Client: The target is the head decoration protein.

Its sequence: MTTLSNDVLDAGLQEIRDAASPVLYLCSQEPTTYAEASSTYKLGTKASPTIGAQAPRTGGGRKIEIGTFTDGTVDATGTATHWALVDGATSRLLATLPVPAPQAVTSGNPLSLTSAIEIGFSPAA

The starting minibinder: SEELERFIDRMIEAAKKGEGEKELKREFKKEFSGMSEEEIQITIMKQLIRHPAPDQQAMLNRVLRIAGLLPDSD

Backbone model:
Amino acid sequence: MTTLSNDVLDAGLQEIRDAASPVLYLCSQEPTTYAEASSTYKLGTKASPTIGAQAPRTGGGRKIEIGTFTDGTVDATGTATHWALVDGATSRLLATLPVPAPQAVTSGNPLSLTSAIEIGFSPAA
Amino acid sequence: SEELERFIDRMIEAAKKGEGEKELKREFKKEFSGMSEEEIQITIMKQLIRHPAPDQQAMLNRVLRIAGLLPDSD
Repeated sequence: MTTLSNDVLDAGLQEIRDAASPVLYLCSQEPTTYAEASSTYKLGTKASPTIGAQAPRTGGGRKIEIGTFTDGTVDATGTATHWALVDGATSRLLATLPVPAPQAVTSGNPLSLTSAIEIGFSPAA
Repeated sequence: SEELERFIDRMIEAAKKGEGEKELKREFKKEFSGMSEEEIQITIMKQLIRHPAPDQQAMLNRVLRIAGLLPDSD
């Protein structure tokens, strides 16, 4: 088993934690660029989401978590399939994560996250 | 280093396409063989975050293979 140390995994996750202006977008498709997450596929927005410190991942490796919230905004009606974390200060896409099941959303409703989103890596394959 | 970052970006692109990985592996060994394994690993992690893909763990493993830090899959 090739092993990446916890320090190496944490250094990668720190890149996400260092985002100066993090924004979490809800998207209708998996974005591959900042523009896709922040505009083309955007259904919802949570500005300045909480991003937790590096911690052990269940099953091995390291993780960070996007914390729960109730005060986001659904910006457009559609079917959500992915979350996207970006840094608005640098126009960078940082991570995409699937919504466990596609979810219909309606413009004007509040956007909530009721369970933390895990972003993590295992030491190796 | 900026040179390593650019090379790893090329590795990520090759892994996304499934093309050119052998050539990059050979070139990487020639150009970066004296560099610390930890520095290479950290830089790979950082560049993968900067260039996200649908299955980031699979992409990590592919790039590690190109860098010679993970055995080729059977």

Consultant: The structures and binding outcomes here are all computed predictions, not measurements.

Client: What would you expect from I44L in the binder?

Consultant: Expect roughly unchanged binding. Neither isoleucine nor leucine at this helix 3 position keeps steady contact with the target. The starting design remains the reference, the best so far, on which each variant is built.

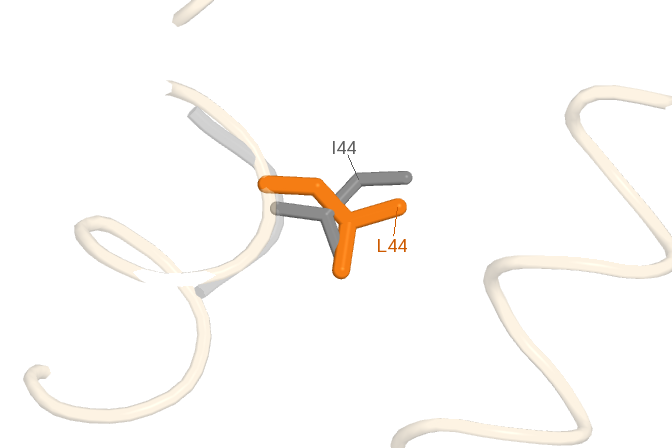
I44L, with no target residue near enough to draw; close-ups show old side chains gray, new ones orange and target residues blue. Here and below, any dashes link polar atoms that lie close in one sampled model; some don't hold up in repeat predictions, and the text doesn't count them.

Client: Is the Q57N variant worse at binding than the reference?

Consultant: No, it's predicted to be better, and becomes the reference. The shorter amide in helix 4 keeps its hydrogen bond to the backbone of target S122. The pose shifts: binder E5 gains a salt bridge with target R92 and binder M45 reaches target L13, while binder R50 loses its bridge to target E15. The benefit may come from this reseating.

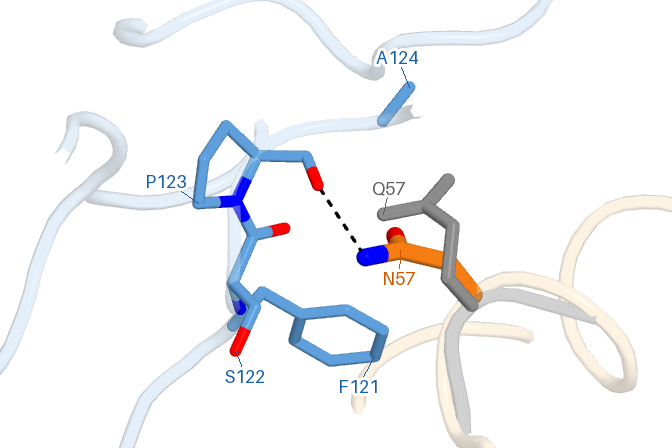
Q57N beside target F121, S122, P123 and A124, with the old binder overlaid on the new pose.

Client: What's the binding outcome of R50P?

Consultant: A large predicted reduction. Arginine in helix 3 lies against target L93 and L94 and hydrogen-bonds to L93, while its backbone bonds to target T96. Proline only grazes this strand and makes neither bond. Its rigid ring and missing amide hydrogen probably disturb the local backbone.

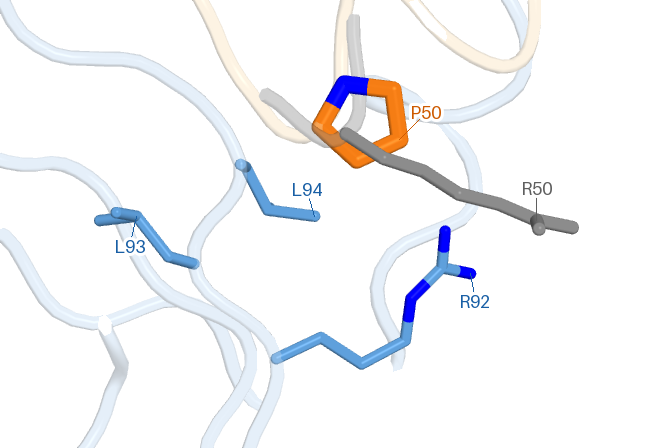
R50P beside target R92, L93 and L94, with the old binder overlaid on the new pose.

Client: Where does L70F land relative to the reference?

Consultant: On par, by prediction. This loop residue trades contact with target T2 for T3, and the aromatic ring brings no evident advantage.

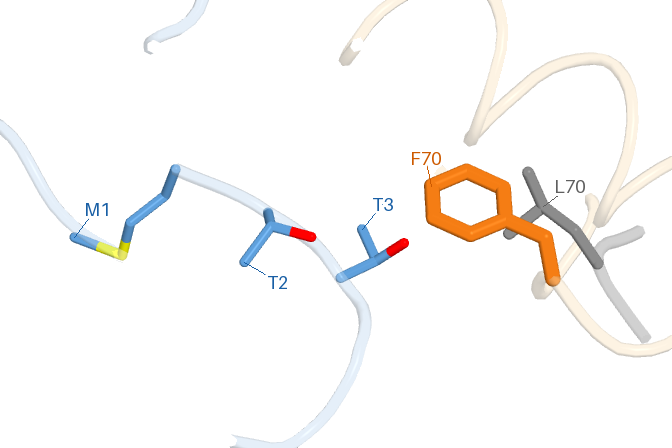
L70F with target M1, T2 and T3.

Client: What would you expect from Q56L?

Consultant: Expect much weaker binding. Leucine in helix 4 keeps glutamine's contact with target F121 and adds A95, but the pose shifts. Binder E5 loses its salt bridge, and binder I42 and M45 lose target A11 and L13, respectively. Those losses may outweigh the new contacts.

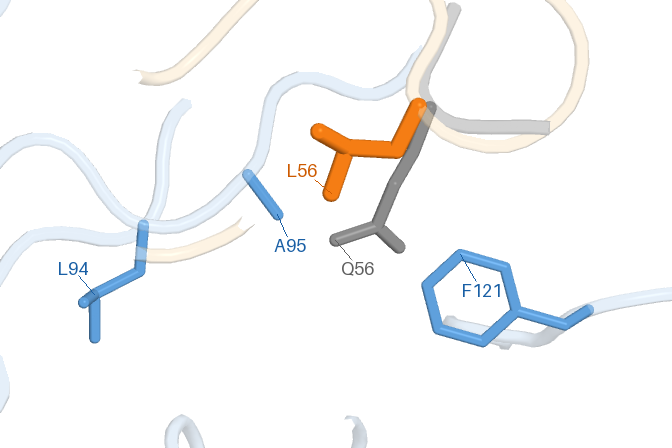
Q56L beside target L94, A95 and F121, with the old binder overlaid on the new pose.

Client: Is R50A worse than the reference?

Consultant: No, it's predicted to be far better, and is carried forward. Alanine gives up the hydrogen bond to target L93, yet still touches L93 and L94 and keeps the backbone bond to T96 that proline loses. It also removes a positive charge near target R92, so relief of repulsion is a likely explanation.

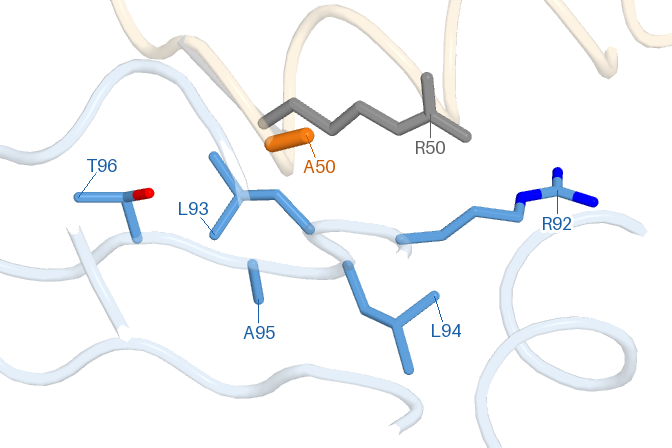
R50A with target R92 through T96.

Client: What's the outcome of L48V with A50L?

Consultant: A large reduction in predicted binding. In the reference, binder L48 rests against target F121, and binder A50 against target L93 and L94. The variant cannot be placed reliably. Leucine may crowd the strand, or valine may suit helix 3 poorly, but their effects can't be separated.

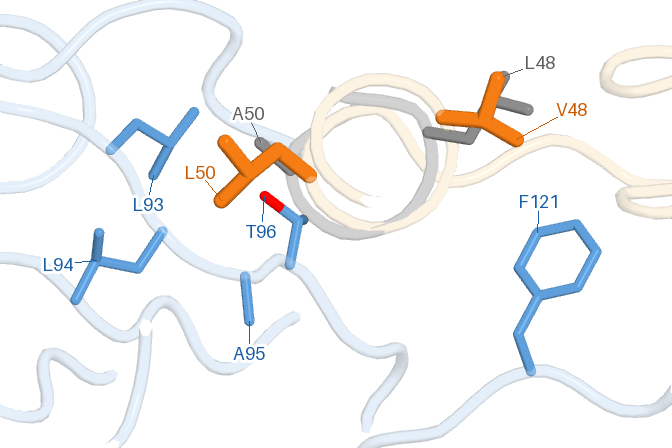
L48V and A50L overlaid on the earlier pose, with target L93 through T96 and F121.

Client: Where does P52M with N57L land?

Consultant: Far below the reference in the predictions, with no dependable pose. Beforehand, the binder's loop residue P52 touches target T96, and binder N57 skims target F121 through A124. Losing proline's rigidity or asparagine's polarity could each matter.

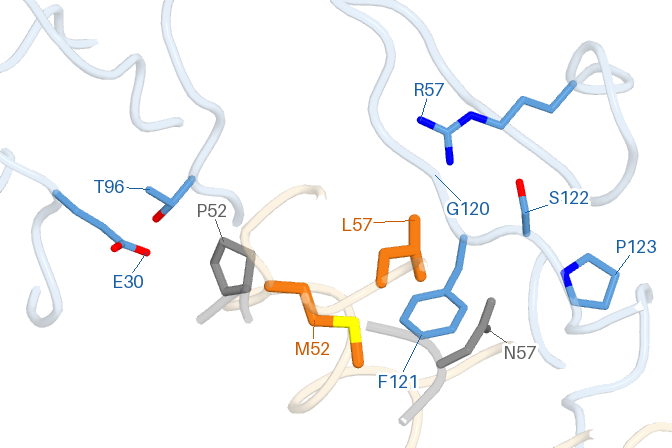
P52M and N57L overlaid on the earlier pose, with target residues including T96, F121 and S122.

Client: What would you expect from L70I?

Consultant: Expect much the same binding. Leucine has no lasting target contact in this reference. Isoleucine reaches target T2, apparently too peripheral a contact to matter.

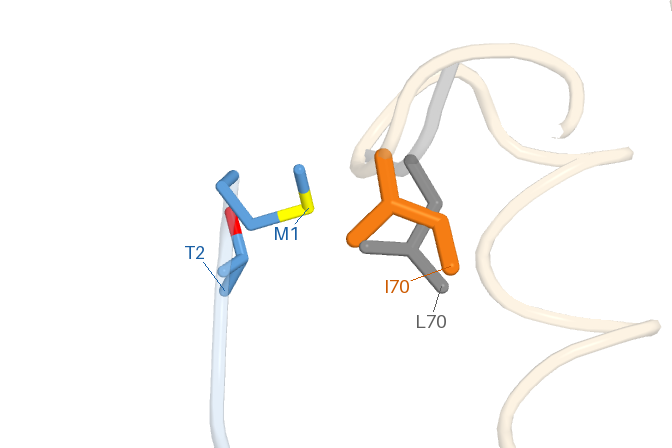
L70I with target M1 and T2.

Client: Is A50E with L70M worse than the reference?

Consultant: Yes, it's predicted to be far worse, and no trustworthy pose emerges. Since binder position 70 tolerates other mutations, I suspect the glutamate, which puts bulk and charge where alanine meets the nonpolar target L93 and L94. The pair doesn't prove that.

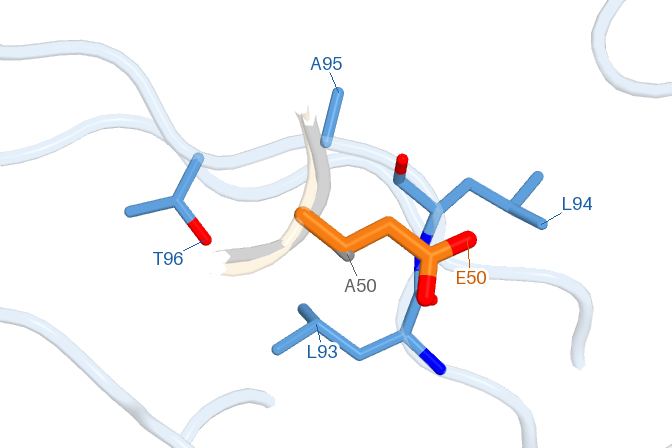
A50E overlaid on the earlier pose, with target L93 through T96.

Client: What's the binding outcome of K46E with L70W?

Consultant: A steep predicted reduction, leaving the binder's placement uncertain. Binder K46 in helix 3 lies against target G12 and forms a salt bridge with target E15, so glutamate would plausibly turn attraction into repulsion. Tryptophan replaces a leucine that lacks steady contact, but may share the blame.

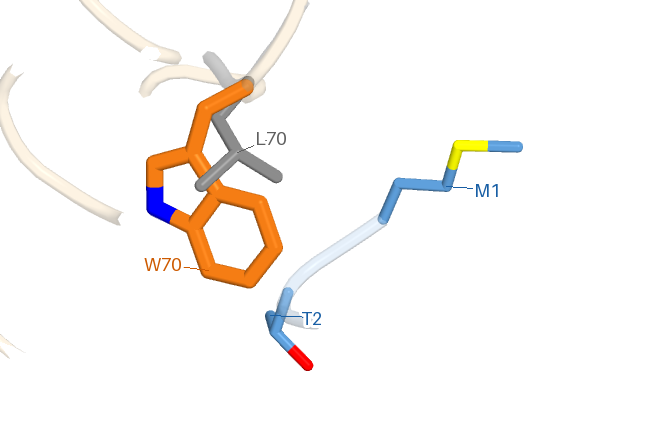
L70W overlaid on the earlier pose, with target M1 and T2.

Client: Where does M45A land relative to the reference?

Consultant: Below it, as modelled. Methionine extends from helix 3 across target L4, L9, G12, L13 and F121, whereas alanine reaches only L9. That probably leaves a hydrophobic patch underfilled.

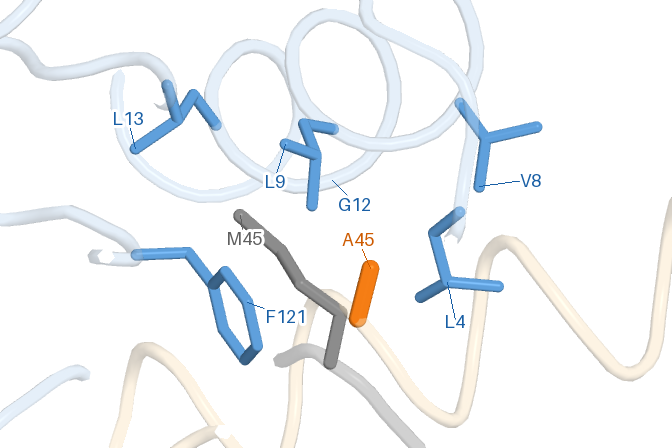
M45A with target L4, V8, L9, G12, L13 and F121.

Client: What would you expect from N57V?

Consultant: Expect far weaker binding, with no convincing pose. Asparagine only brushes the target's F121 to A124 stretch in the reference, so its contacts don't explain so large a drop. Valine lacks a hydrogen-bonding side chain, and its branching near the backbone may strain helix 4.

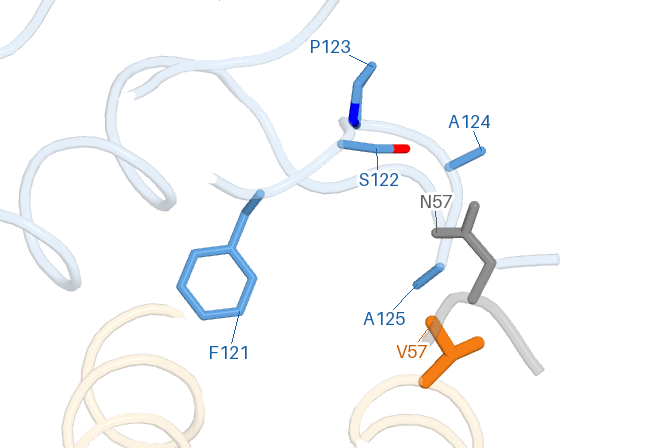
N57V with target F121 through A125.

Client: Is N57I worse than the reference?

Consultant: Yes, far worse by prediction, again without a settled pose. Isoleucine is nonpolar and branched like valine, suggesting that the exposed backbone around target S122 prefers a polar neighbor.

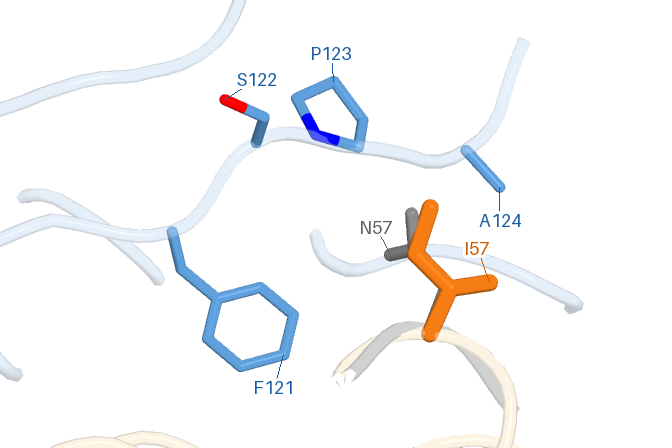
N57I overlaid on the earlier pose, with target F121 through A124.

Client: What's the binding outcome of I49A?

Consultant: A large computed reduction. Isoleucine in helix 3 nestles among target I16, A95, I119 and F121, and its backbone bonds to that of target T96. Alanine retains only F121, and binder A50 also loses its bond to T96. The bulky side chain seems both to fill a hydrophobic pocket and to hold the backbone in position.

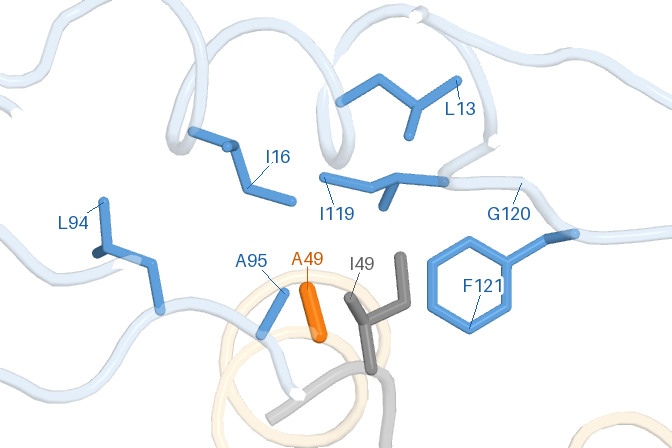
I49A with target residues including I16, A95, I119 and F121.

Client: Where does E5M land?

Consultant: Level with the reference in predicted binding. This helix 1 residue exchanges its salt bridge with target R92 for simple contact with the same arginine, so the bridge looks dispensable. The reference keeps E5.

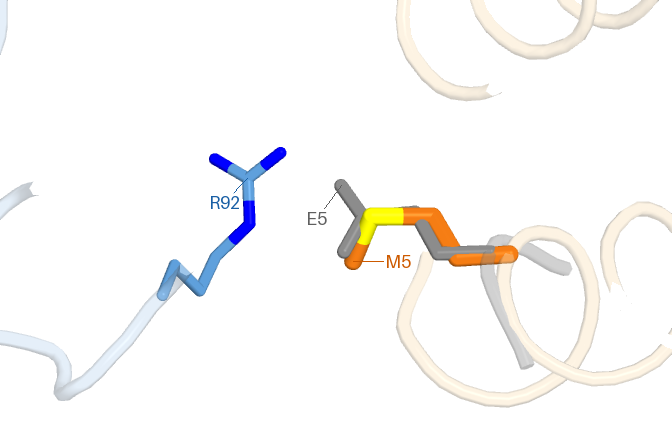
E5M with target R92.

Client: What would you expect from L70E?

Consultant: Expect little change in binding. Glutamate just grazes target T2, where leucine has no steady contact, so this loop position appears to tolerate charge too.

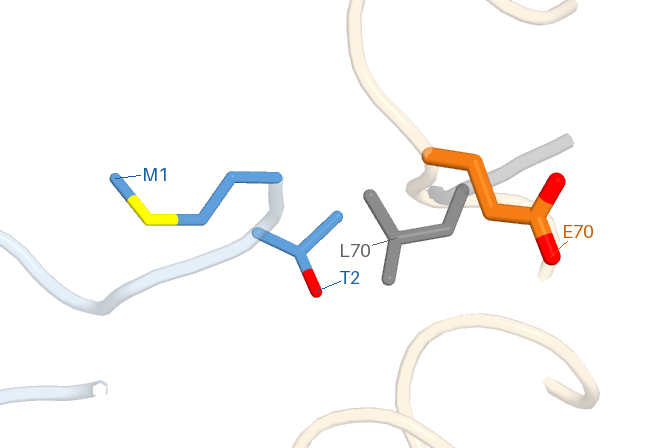
L70E with target M1 and T2.

Client: Is A15V with Q56E worse than the reference?

Consultant: No, it's predicted to be better, and both mutations are kept. Glutamine at binder position 56 only skims target F121. Glutamate rests against it, forms a salt bridge with target R57 and hydrogen-bonds to the backbone of target S122. Binder N57 also gains contact with target P123 and a bond to the backbone of A124. Position 15 in helix 1 has no steady target contact either way, so Q56E is the likelier cause, though no variant isolates it.

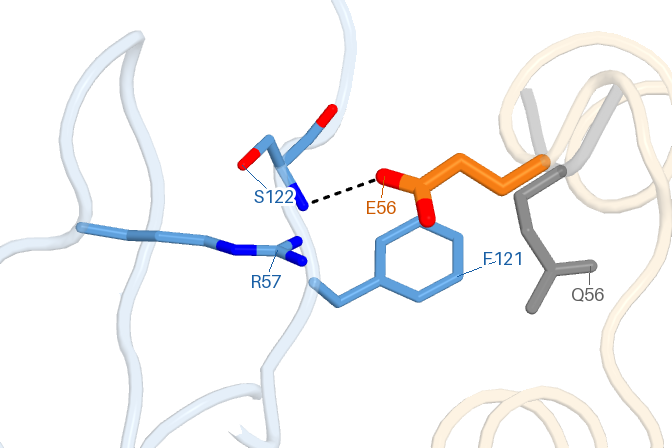
Q56E with target R57, F121 and S122.

Client: Which design is best overall?

Consultant: The one carrying A15V, R50A, Q56E and Q57N. It is predicted to bind far better than the start, with a confidently modelled interface.

Its sequence: SEELERFIDRMIEAVKKGEGEKELKREFKKEFSGMSEEEIQITIMKQLIAHPAPDENAMLNRVLRIAGLLPDSD

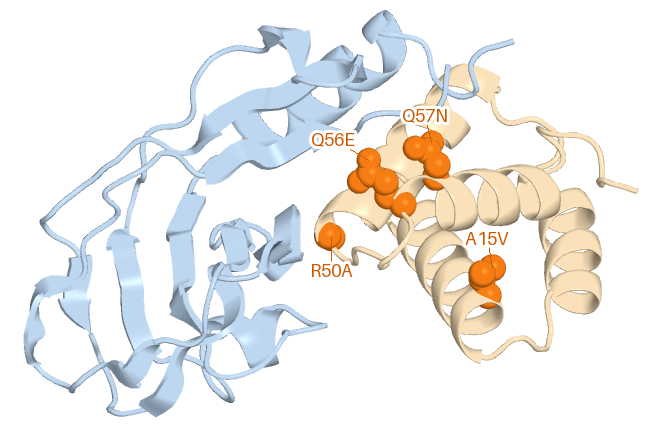
The final complex, with the target pale blue, the binder pale orange and side chains that differ from the start as orange spheres.

Client: What does this target want from a binder?

Consultant: The predictions favor large hydrophobic side chains on binder helix 3: M45 against target L4, L9 and L13, and I49 against target I16, A95 and I119. Beside them, a small, neutral A50 suits the target strand, with the backbones of binder residues 49 and 50 bonding to target T96.

Around that core, they favor matched polar groups: binder N57 along the target backbone at S122 and A124 and, judging from paired mutations, binder K46 opposite target E15 and binder E56 opposite target R57.

They disfavor shrinking binder positions 45 or 49 to alanine, arginine or proline at 50, leucine at 56, and branched nonpolar residues at 57. Leucine or glutamate at 50 and charge reversal at 46 are probably best avoided too. Binder positions 5, 44 and 70 tolerate the single mutations tried, without predicted gain.